# Nanobody variants against UPF0297 protein JR334_04870

Target, UPF0297 protein JR334_04870: MPEEFESTMQFSSEELQEEKVREVIKQVFEALEEKGYSPANQLVGYLLSGDPAYITSYNNARTIISTLERDEIVKVLLNSYLRTKTASE

Starting nanobody (VHH): QVQLVETGGGLVQPGGSLRLSCTASGFTVIDYDMDWVRQAPGKGLEWLSSIKKNSDITTYADSVKGRFTISRDNAKNTLYLQMNSLQPDDTAVYFCARFVDFSNFNGKDYWGQGTQVTVSS

Backbone model:
């Protein structure tokens, strides 16, 4: 019983959702930076307004950020900032 | 009952290809964001790819972009992961998942049992 438990389900959906958001935001940040924007300013504009025009279409950034809900992004950012994730596990 | 069943794993040589399948029952895959994740031996979770509900929009982790392709066959209610240019570092158990929708607080996460992929000469 113990061995078969150990082999199959070793992850948390919260960790996976955070990783997904990080990867997408990194790709968007890099696209904005490459096009000469201040990425933080453009992302804040997008998050507050919902207007996708804040996000460059370069490298598909506008499309891929649309796969995330804005409140999902904000939750992940808050958790990352306020929770020192991780030393203990 | 919601169920996800992965198939298609196996042993493959470096540079090879595999196609993983994830057959869903109890729900219709187009109605949900669907994900592929993996866990390598002794390592944590790694998100790989998602396909957005009610669209063909896909996202990929940088580690697999250009090599892996997520797709969905609505008639077969099946999610796929086409994996090309496989390397030893791709050795892992691969899972498909339907994670809780952020806007639906009553939902649950659902996972398959996983399928082993081993890339070795």
């Amino acid at each position: 019983m113990p061995e078969e438990f150990e082999s199959t389900m070793q992850f948390s959906s919260e960790e996976l959702q955070e990783e997904k958001v990080r990867e997408v935001i990194k790709q968007v940040f890099e696209a904005l930076e490459e096009k000469g924007y201040s990425p933080a300013n453009q992302l804040v504009g997008y998050l507050l307004s919902g207007d996708p025009a804040y996000i460059t279409s370069y490298n598909n950034a506008r499309t891929i950020i649309s796969t995330l809900e804005r409140d999902e992004i904000v939750k992940v950012l808050l958790n990352s900032y306020l929770r020192t994730k991780t030393a203990s596990e | 009952q919601v169920q996800l069943v992965e198939t298609g794993g196996g042993l493959v040589q470096p540079g090879g290809s595999l196609r993983l399948s994830c057959t869903a029952s109890g729900f219709t895959v187009i109605d949900y964001d669907m994900d592929w994740v993996r866990q390598a031996p002794g390592k944590g979770l790694e998100w790989l790819s998602s396909i957005k509900k009610n669209s063909d929009i896909t996202t990929y982790a940088d580690s697999v972009k250009g090599r892996f392709t997520i797709s969905r066959d609505n008639a077969k209610n099946t999610l796929y992961l086409q994996m090309n240019s496989l390397q030893p570092d791709d050795t892992a158990v691969y899972f498909c998942a339907r994670f809780v929708d952020f806007s639906n607080f009553n939902g649950k996460d659902y996972w398959g049992q996983g399928t082993q992929v081993t890339v070795s000469s």

## The site

The nanobody sat against a largely helical surface of the target. Its CDR1 and CDR2 met target Lys20, and CDR2 also covered a patch formed by target Val24, Thr63, Ile64 and Thr67. CDR3 reached target Ser13, Leu16, Glu72 and Lys75, while the binder's framework residues Val37, Leu45 and Trp111 gathered around target Leu16. Numbering is sequential along each chain and follows no antibody scheme.

Every structure and outcome here was computed, and nothing was measured at the bench. Each variant was made from, and compared with, the baseline, meaning the best design up to that point.

## CDR1 and CDR2 against target Lys20 and Thr67

With Asp35 to Glu engineered into CDR1, the target was predicted to find the binder a far looser partner. Asp35 had formed a salt bridge with target Lys20, and the variant could not be placed on the target reliably. Glu keeps the negative charge but adds a methylene, which suggests that charge alone was not enough and side-chain length mattered.

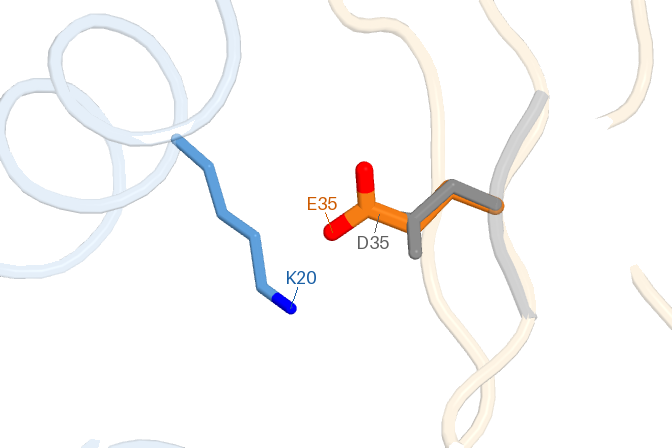
Asp35 to Glu near target Lys20, laid onto the baseline pose, with the old side chain in gray, the new one in orange and the target residue in blue. Dashes in these pictures mark polar contacts in a single prediction; the text counts only contacts that most of the models share.

Ile57 to Thr, in CDR2, gave a binder predicted to underperform the baseline. Ile57 had rested against target Thr63 and Thr67, whose methyl groups suit a nonpolar neighbor. The variant's pose was uncertain, but the smaller, more polar Thr probably covered that patch less well.

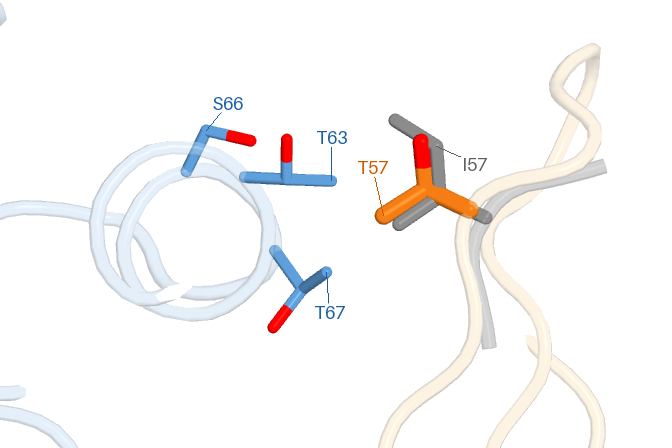
Ile57 to Thr beside target Thr63, Ser66 and Thr67.

Versus the baseline, Asp35 to Tyr combined with Ile57 to Gln was predicted to bind far worse. The swaps removed both the charge paired with target Lys20 and the hydrocarbon lying on target Thr63 and Thr67. No dependable pose emerged, and the loss could not be divided between them.

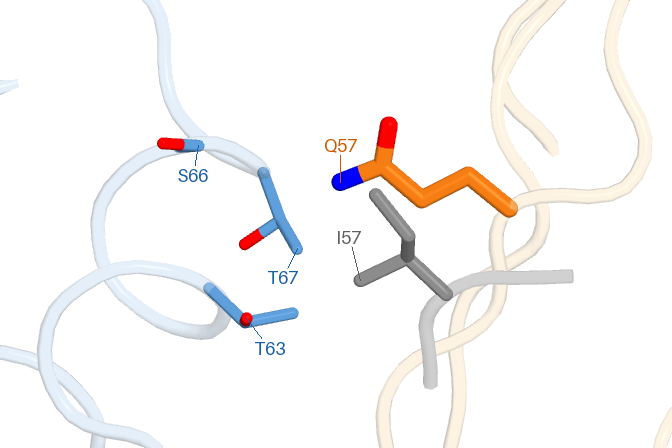
The Ile57 to Gln swap, with target Thr63, Ser66 and Thr67.

In CDR2, Ser50 to Asp reduced predicted binding. Ser50 had hydrogen bonded to target Lys20. An acid might seem a natural partner for that lysine, but binder Asp35 already paired with it, and a second carboxylate nearby may have been costly to bury. The variant's placement was too uncertain to check this.

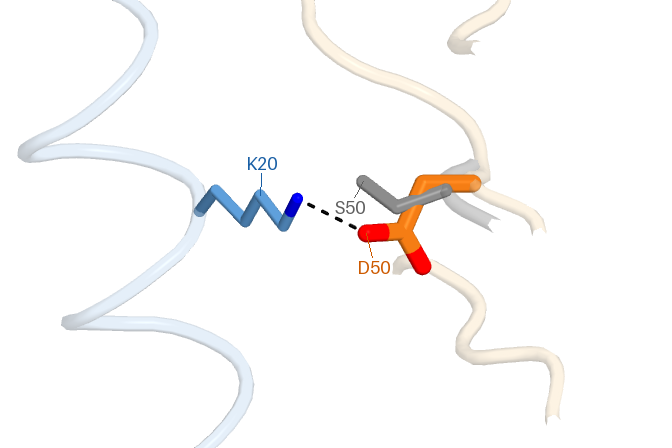
Ser50 to Asp next to target Lys20.

With Lys52 to Tyr built into CDR2, the target was expected to find the binder a looser partner. Lys52 had lain along target Thr67, hydrogen bonded to its backbone and formed a salt bridge with target Glu69. Tyr lacks both the charge and the flexibility, a plausible cause, although its own contacts were unresolved.

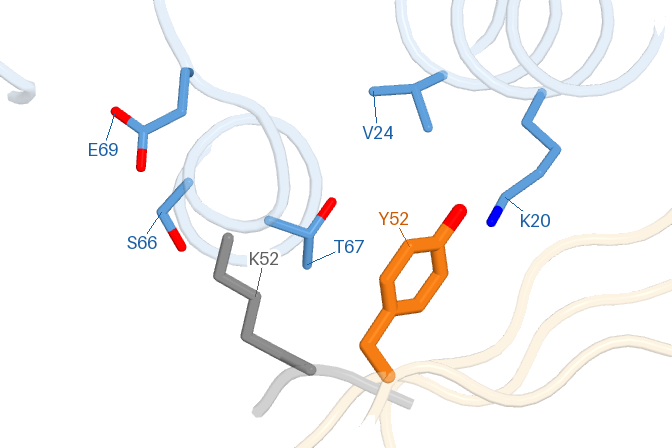
Lys52 to Tyr among target Lys20, Val24, Ser66, Thr67 and Glu69.

Asp35 to Tyr was assessed together with Thr59 to Asn in CDR2, and the modelled binder fell far short of the baseline. Thr59 had nestled against target Val24, Ile64 and Thr67, a mostly nonpolar spot that Asn would seem to suit poorly. The acid facing target Lys20 was gone too, and neither swap could be singled out. The pose was again unreliable.

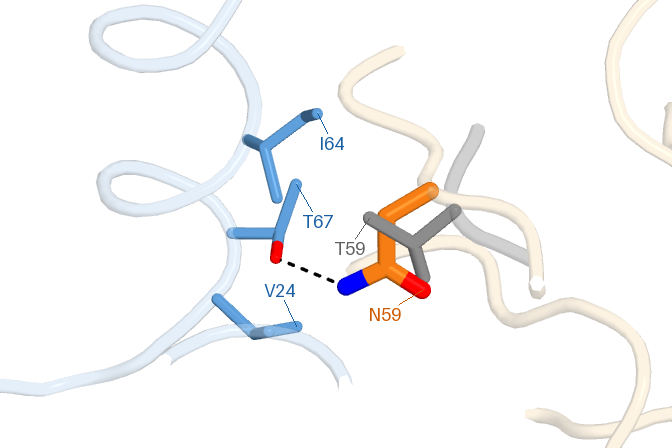
The Thr59 to Asn swap, with target Val24, Ile64 and Thr67.

Compared with the baseline, Asp35 to Leu was computed to bind worse. Leu branches like Asp but cannot form the salt bridge with target Lys20. There was no trustworthy pose, yet the loss was milder than with Glu, hinting that shape counted alongside charge.

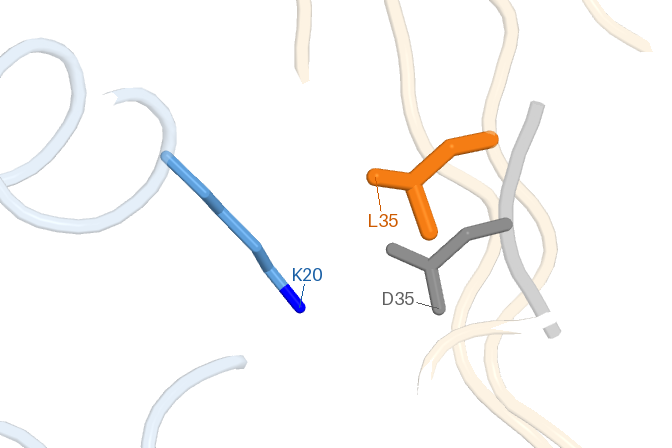
Asp35 to Leu beside target Lys20.

In this binder, Asp35 to Arg sharply reduced predicted binding. A short acid paired with target Lys20 became a long side chain carrying the lysine's own charge. Repulsion and crowding were both plausible, though the complex was not modelled with confidence.

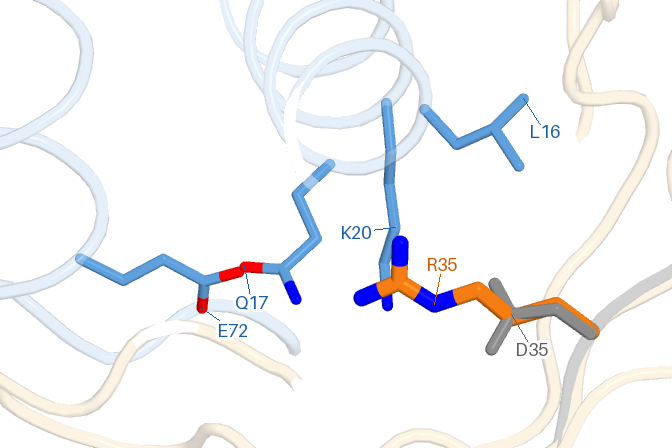
Asp35 to Arg laid onto the baseline pose, with target Leu16, Gln17, Lys20 and Glu72.

Engineering in Ile57 to Asn made the binder a looser predicted partner for the target. Its position on the target was left in doubt. As with Thr, a polar side chain had replaced the hydrocarbon against target Thr63 and Thr67, so lost nonpolar packing would account for both results.

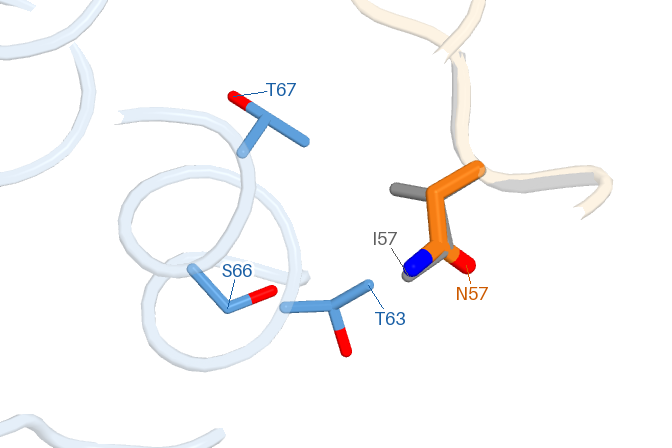
Ile57 to Asn overlaid on the baseline pose, near target Thr63, Ser66 and Thr67.

When Lys52 to Val was assessed, the binder was predicted to underperform the baseline by a wide margin. No clear pose was found. Val can neither hydrogen bond to the backbone of target Thr67 through its side chain nor pair with target Glu69, and its short reach may explain why it fared worse than Tyr. The starting design remained the baseline.

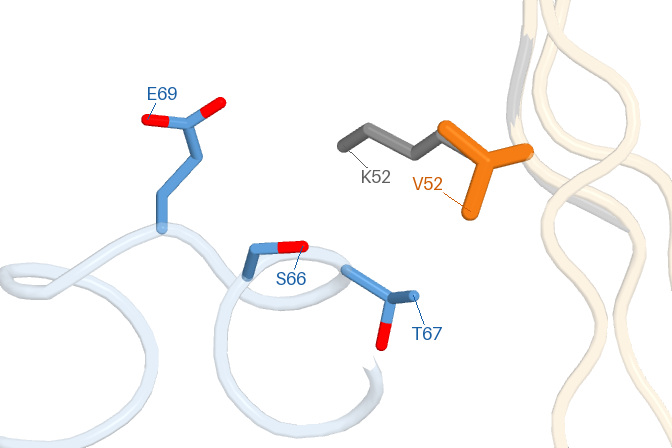
Lys52 to Val overlaid on the baseline pose, near target Ser66, Thr67 and Glu69.

## CDR3 around target Gln17

Versus the baseline, Phe99 to Leu together with Val100 to His, both in CDR3, was predicted to bind far better. Phe99 had leaned on target Ser13 and Leu16, whereas Leu99 settled against target Gln17. Val100 had only grazed that glutamine, and His100 made a backbone hydrogen bond to it. The loop may have seated better on the helix, though neither swap was tested alone. Both were carried forward.

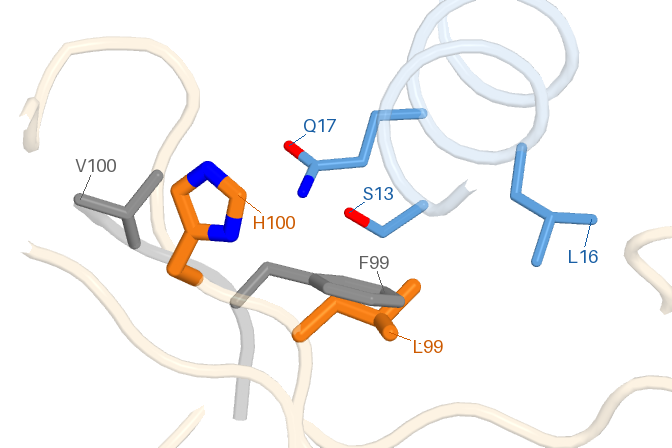
Phe99 to Leu and Val100 to His, with target Ser13, Leu16 and Gln17.

In this new baseline, Leu99 to Trp plus His100 to Trp greatly reduced computed binding. The outgoing residues had both engaged target Gln17, and the variant had no reliable placement. Adjacent indole rings were probably too bulky here, though either one might have been responsible.

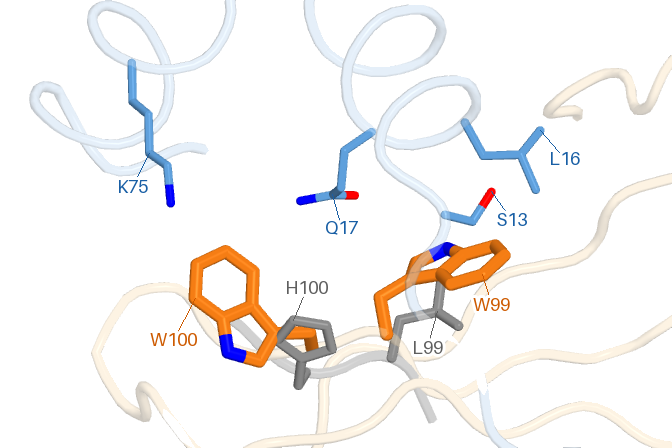
Leu99 to Trp and His100 to Trp, with target Ser13, Leu16, Gln17 and Lys75.

With Phe102 to Leu engineered into CDR3, the target was predicted to find the binder a tighter partner. In the baseline, Phe102 had touched target Gln17, Glu72 and Val76. Leu102 gave up the valine, fitted among target Glu14, Gln17, Glu18 and Glu72, and added a backbone hydrogen bond to Glu72. Binder Ser50 also came to rest against target Lys20. The smaller side chain may have tucked more easily between the carbon stems of these polar residues. The swap joined the baseline.

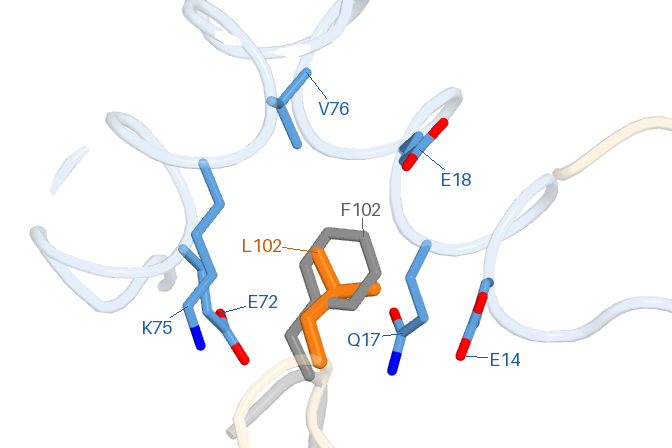
Phe102 to Leu among target Glu14, Gln17, Glu18, Glu72, Lys75 and Val76.

## CDR2 and CDR3 across the helical face

Lys52 to Tyr was assessed with His100 to Arg, and the binder was predicted to perform far below the baseline. Arg100 kept the backbone hydrogen bond to target Gln17. Tyr52 still touched target Thr67 but no longer bonded to its backbone. Binder Ser50 lost its hold on target Lys20, and binder Thr59 left target Val24. New packing of binder Asp35 on target Lys20 and a salt bridge from binder Lys65 to target Glu23 apparently did not compensate. Tyr52 had been unfavorable alone in the starting design, but Arg100 may also have contributed.

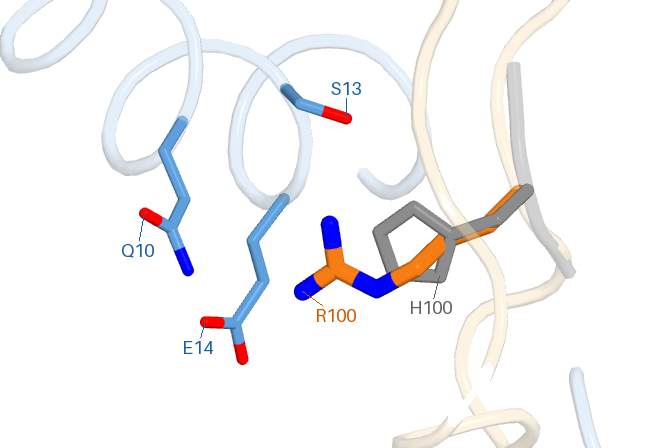
The His100 to Arg swap, with target Gln10, Ser13 and Glu14.

Relative to the baseline, Thr59 to Ile was expected to bind about equally well. The side chain stayed on target Val24 and traded target Ile64 for Thr67. Binder Lys65 gained a hydrogen bond to target Gln27, while binder Ser50 stopped packing against target Lys20. The hydroxyl of Thr59 therefore seemed dispensable, but the swap was not kept.

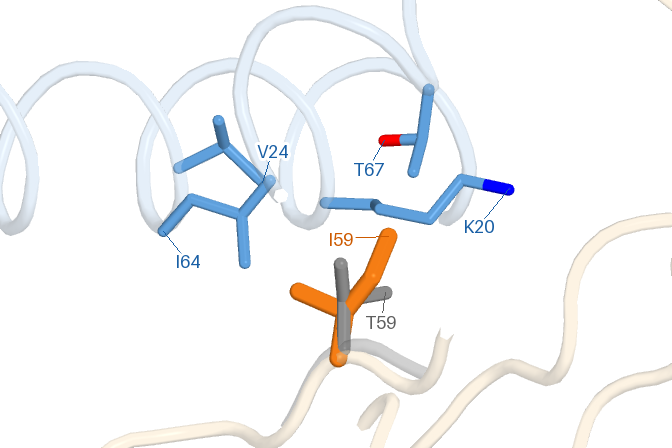
Thr59 to Ile beside target Lys20, Val24, Ile64 and Thr67.

In this binder, Thr59 to Leu with Leu99 to Phe left predicted binding essentially unaltered. Leu59 retained target Val24 and Ile64 and reached target Lys20, and Phe99 met target Ser13, Leu16 and Gln17, just as Leu99 did in this baseline. Binder Ser50 lost its packing on target Lys20, and binder Asp101 no longer sat near the like charge of target Glu72. Both positions appeared to accept another hydrophobic residue, although opposing effects could have cancelled. Neither swap was retained.

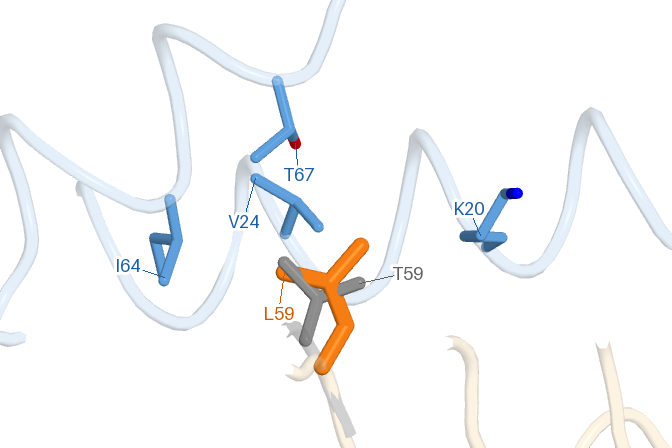
The Thr59 to Leu swap, with target Lys20, Val24, Ile64 and Thr67.

## CDR3 near target Ser13, Glu14 and Glu72

With Asp109 to Gln built into CDR3, the target was predicted to find the binder a looser partner. A hydrogen bond to target Ser13 gave way to simple contact. Binder His100 and Leu102 also lost their backbone hydrogen bonds to target Gln17 and Glu72, respectively, although binder Ser103 gained a hydrogen bond to target Asp71. Asp109 may thus have helped to position the whole loop.

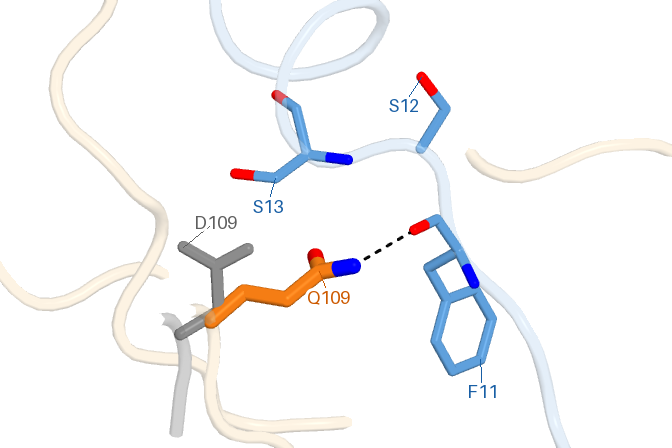
Asp109 to Gln near target Phe11, Ser12 and Ser13.

On assessing Leu102 to Gln, the modelled binder underperformed the baseline. Gln102 touched only target Gln17, giving up target Glu14, Glu18 and Glu72 along with the backbone hydrogen bond. Elsewhere, binder Ala61 met target Glu23 and binder Ser50 ceased packing on target Lys20. Despite its polar lining, this spot seemed to prefer a compact hydrocarbon.

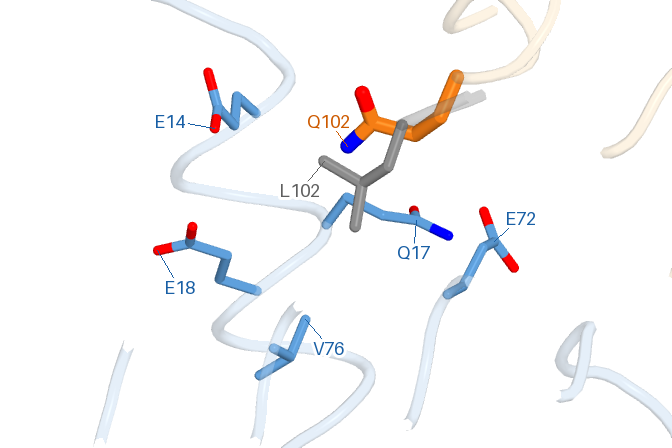
Leu102 to Gln among target Glu14, Gln17, Glu18, Glu72 and Val76.

Versus the baseline, Phe105 to Pro in CDR3 was predicted to bind better. Phe105 had made no consistent contact and Pro105 only brushed target Glu14, so direct contacts did not explain the gain. Proline restricts the backbone and may have steadied the loop, which would fit the new packing of binder His100 on target Glu14. Binder framework residue Phe95 also met target Phe5. The swap was kept.

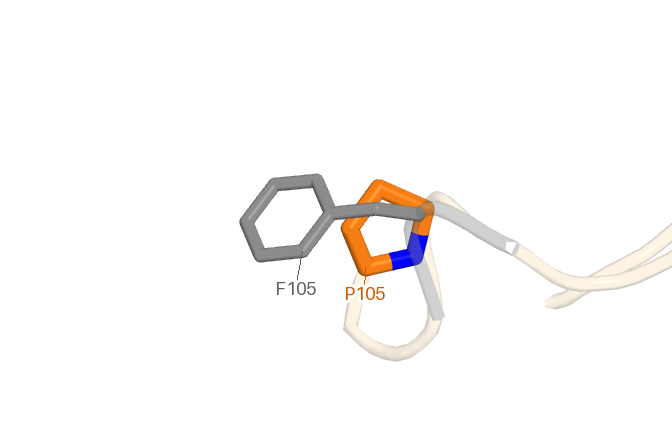
Phe105 to Pro, with no target residue close enough to be drawn.

## The whole interface

The best design overall carried Phe99 to Leu, Val100 to His, Phe102 to Leu and Phe105 to Pro. It was predicted to bind far better than the start, and its interface was modelled with confidence.

Final nanobody: QVQLVETGGGLVQPGGSLRLSCTASGFTVIDYDMDWVRQAPGKGLEWLSSIKKNSDITTYADSVKGRFTISRDNAKNTLYLQMNSLQPDDTAVYFCARLHDLSNPNGKDYWGQGTQVTVSS

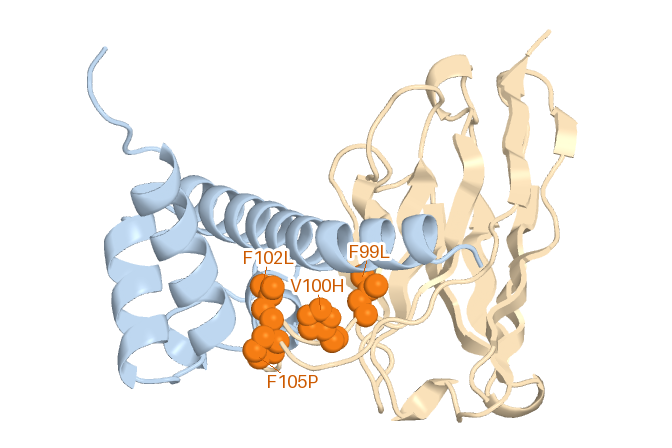
The final complex, with the target in pale blue, the binder in pale orange and the side chains that differ from the start as orange spheres.

The predictions favored a binder that met target Lys20 with a short acid at position 35 and a small, neutral Ser at 50. Around target Thr67 they favored the long, flexible Lys at binder position 52 and nonpolar Ile at 57, while position 59 accepted Thr or Ile against target Val24. Binder framework residues Val37, Leu45, Trp47, Phe95 and Trp111 supplied further packing but were never varied.

In CDR3, the predictions favored a loop lying close along target Gln17 and Glu72, with backbone hydrogen bonds to both. That meant Leu or perhaps Phe at 99 alongside His100, a compact aliphatic Leu at 102, Pro at 105, and Asp109 bonded to target Ser13. They argued against a longer or non-acidic residue at 35, a second acid at 50, Tyr or Val at 52, polar side chains at 57 or 102, paired tryptophans at 99 and 100, and Gln at 109.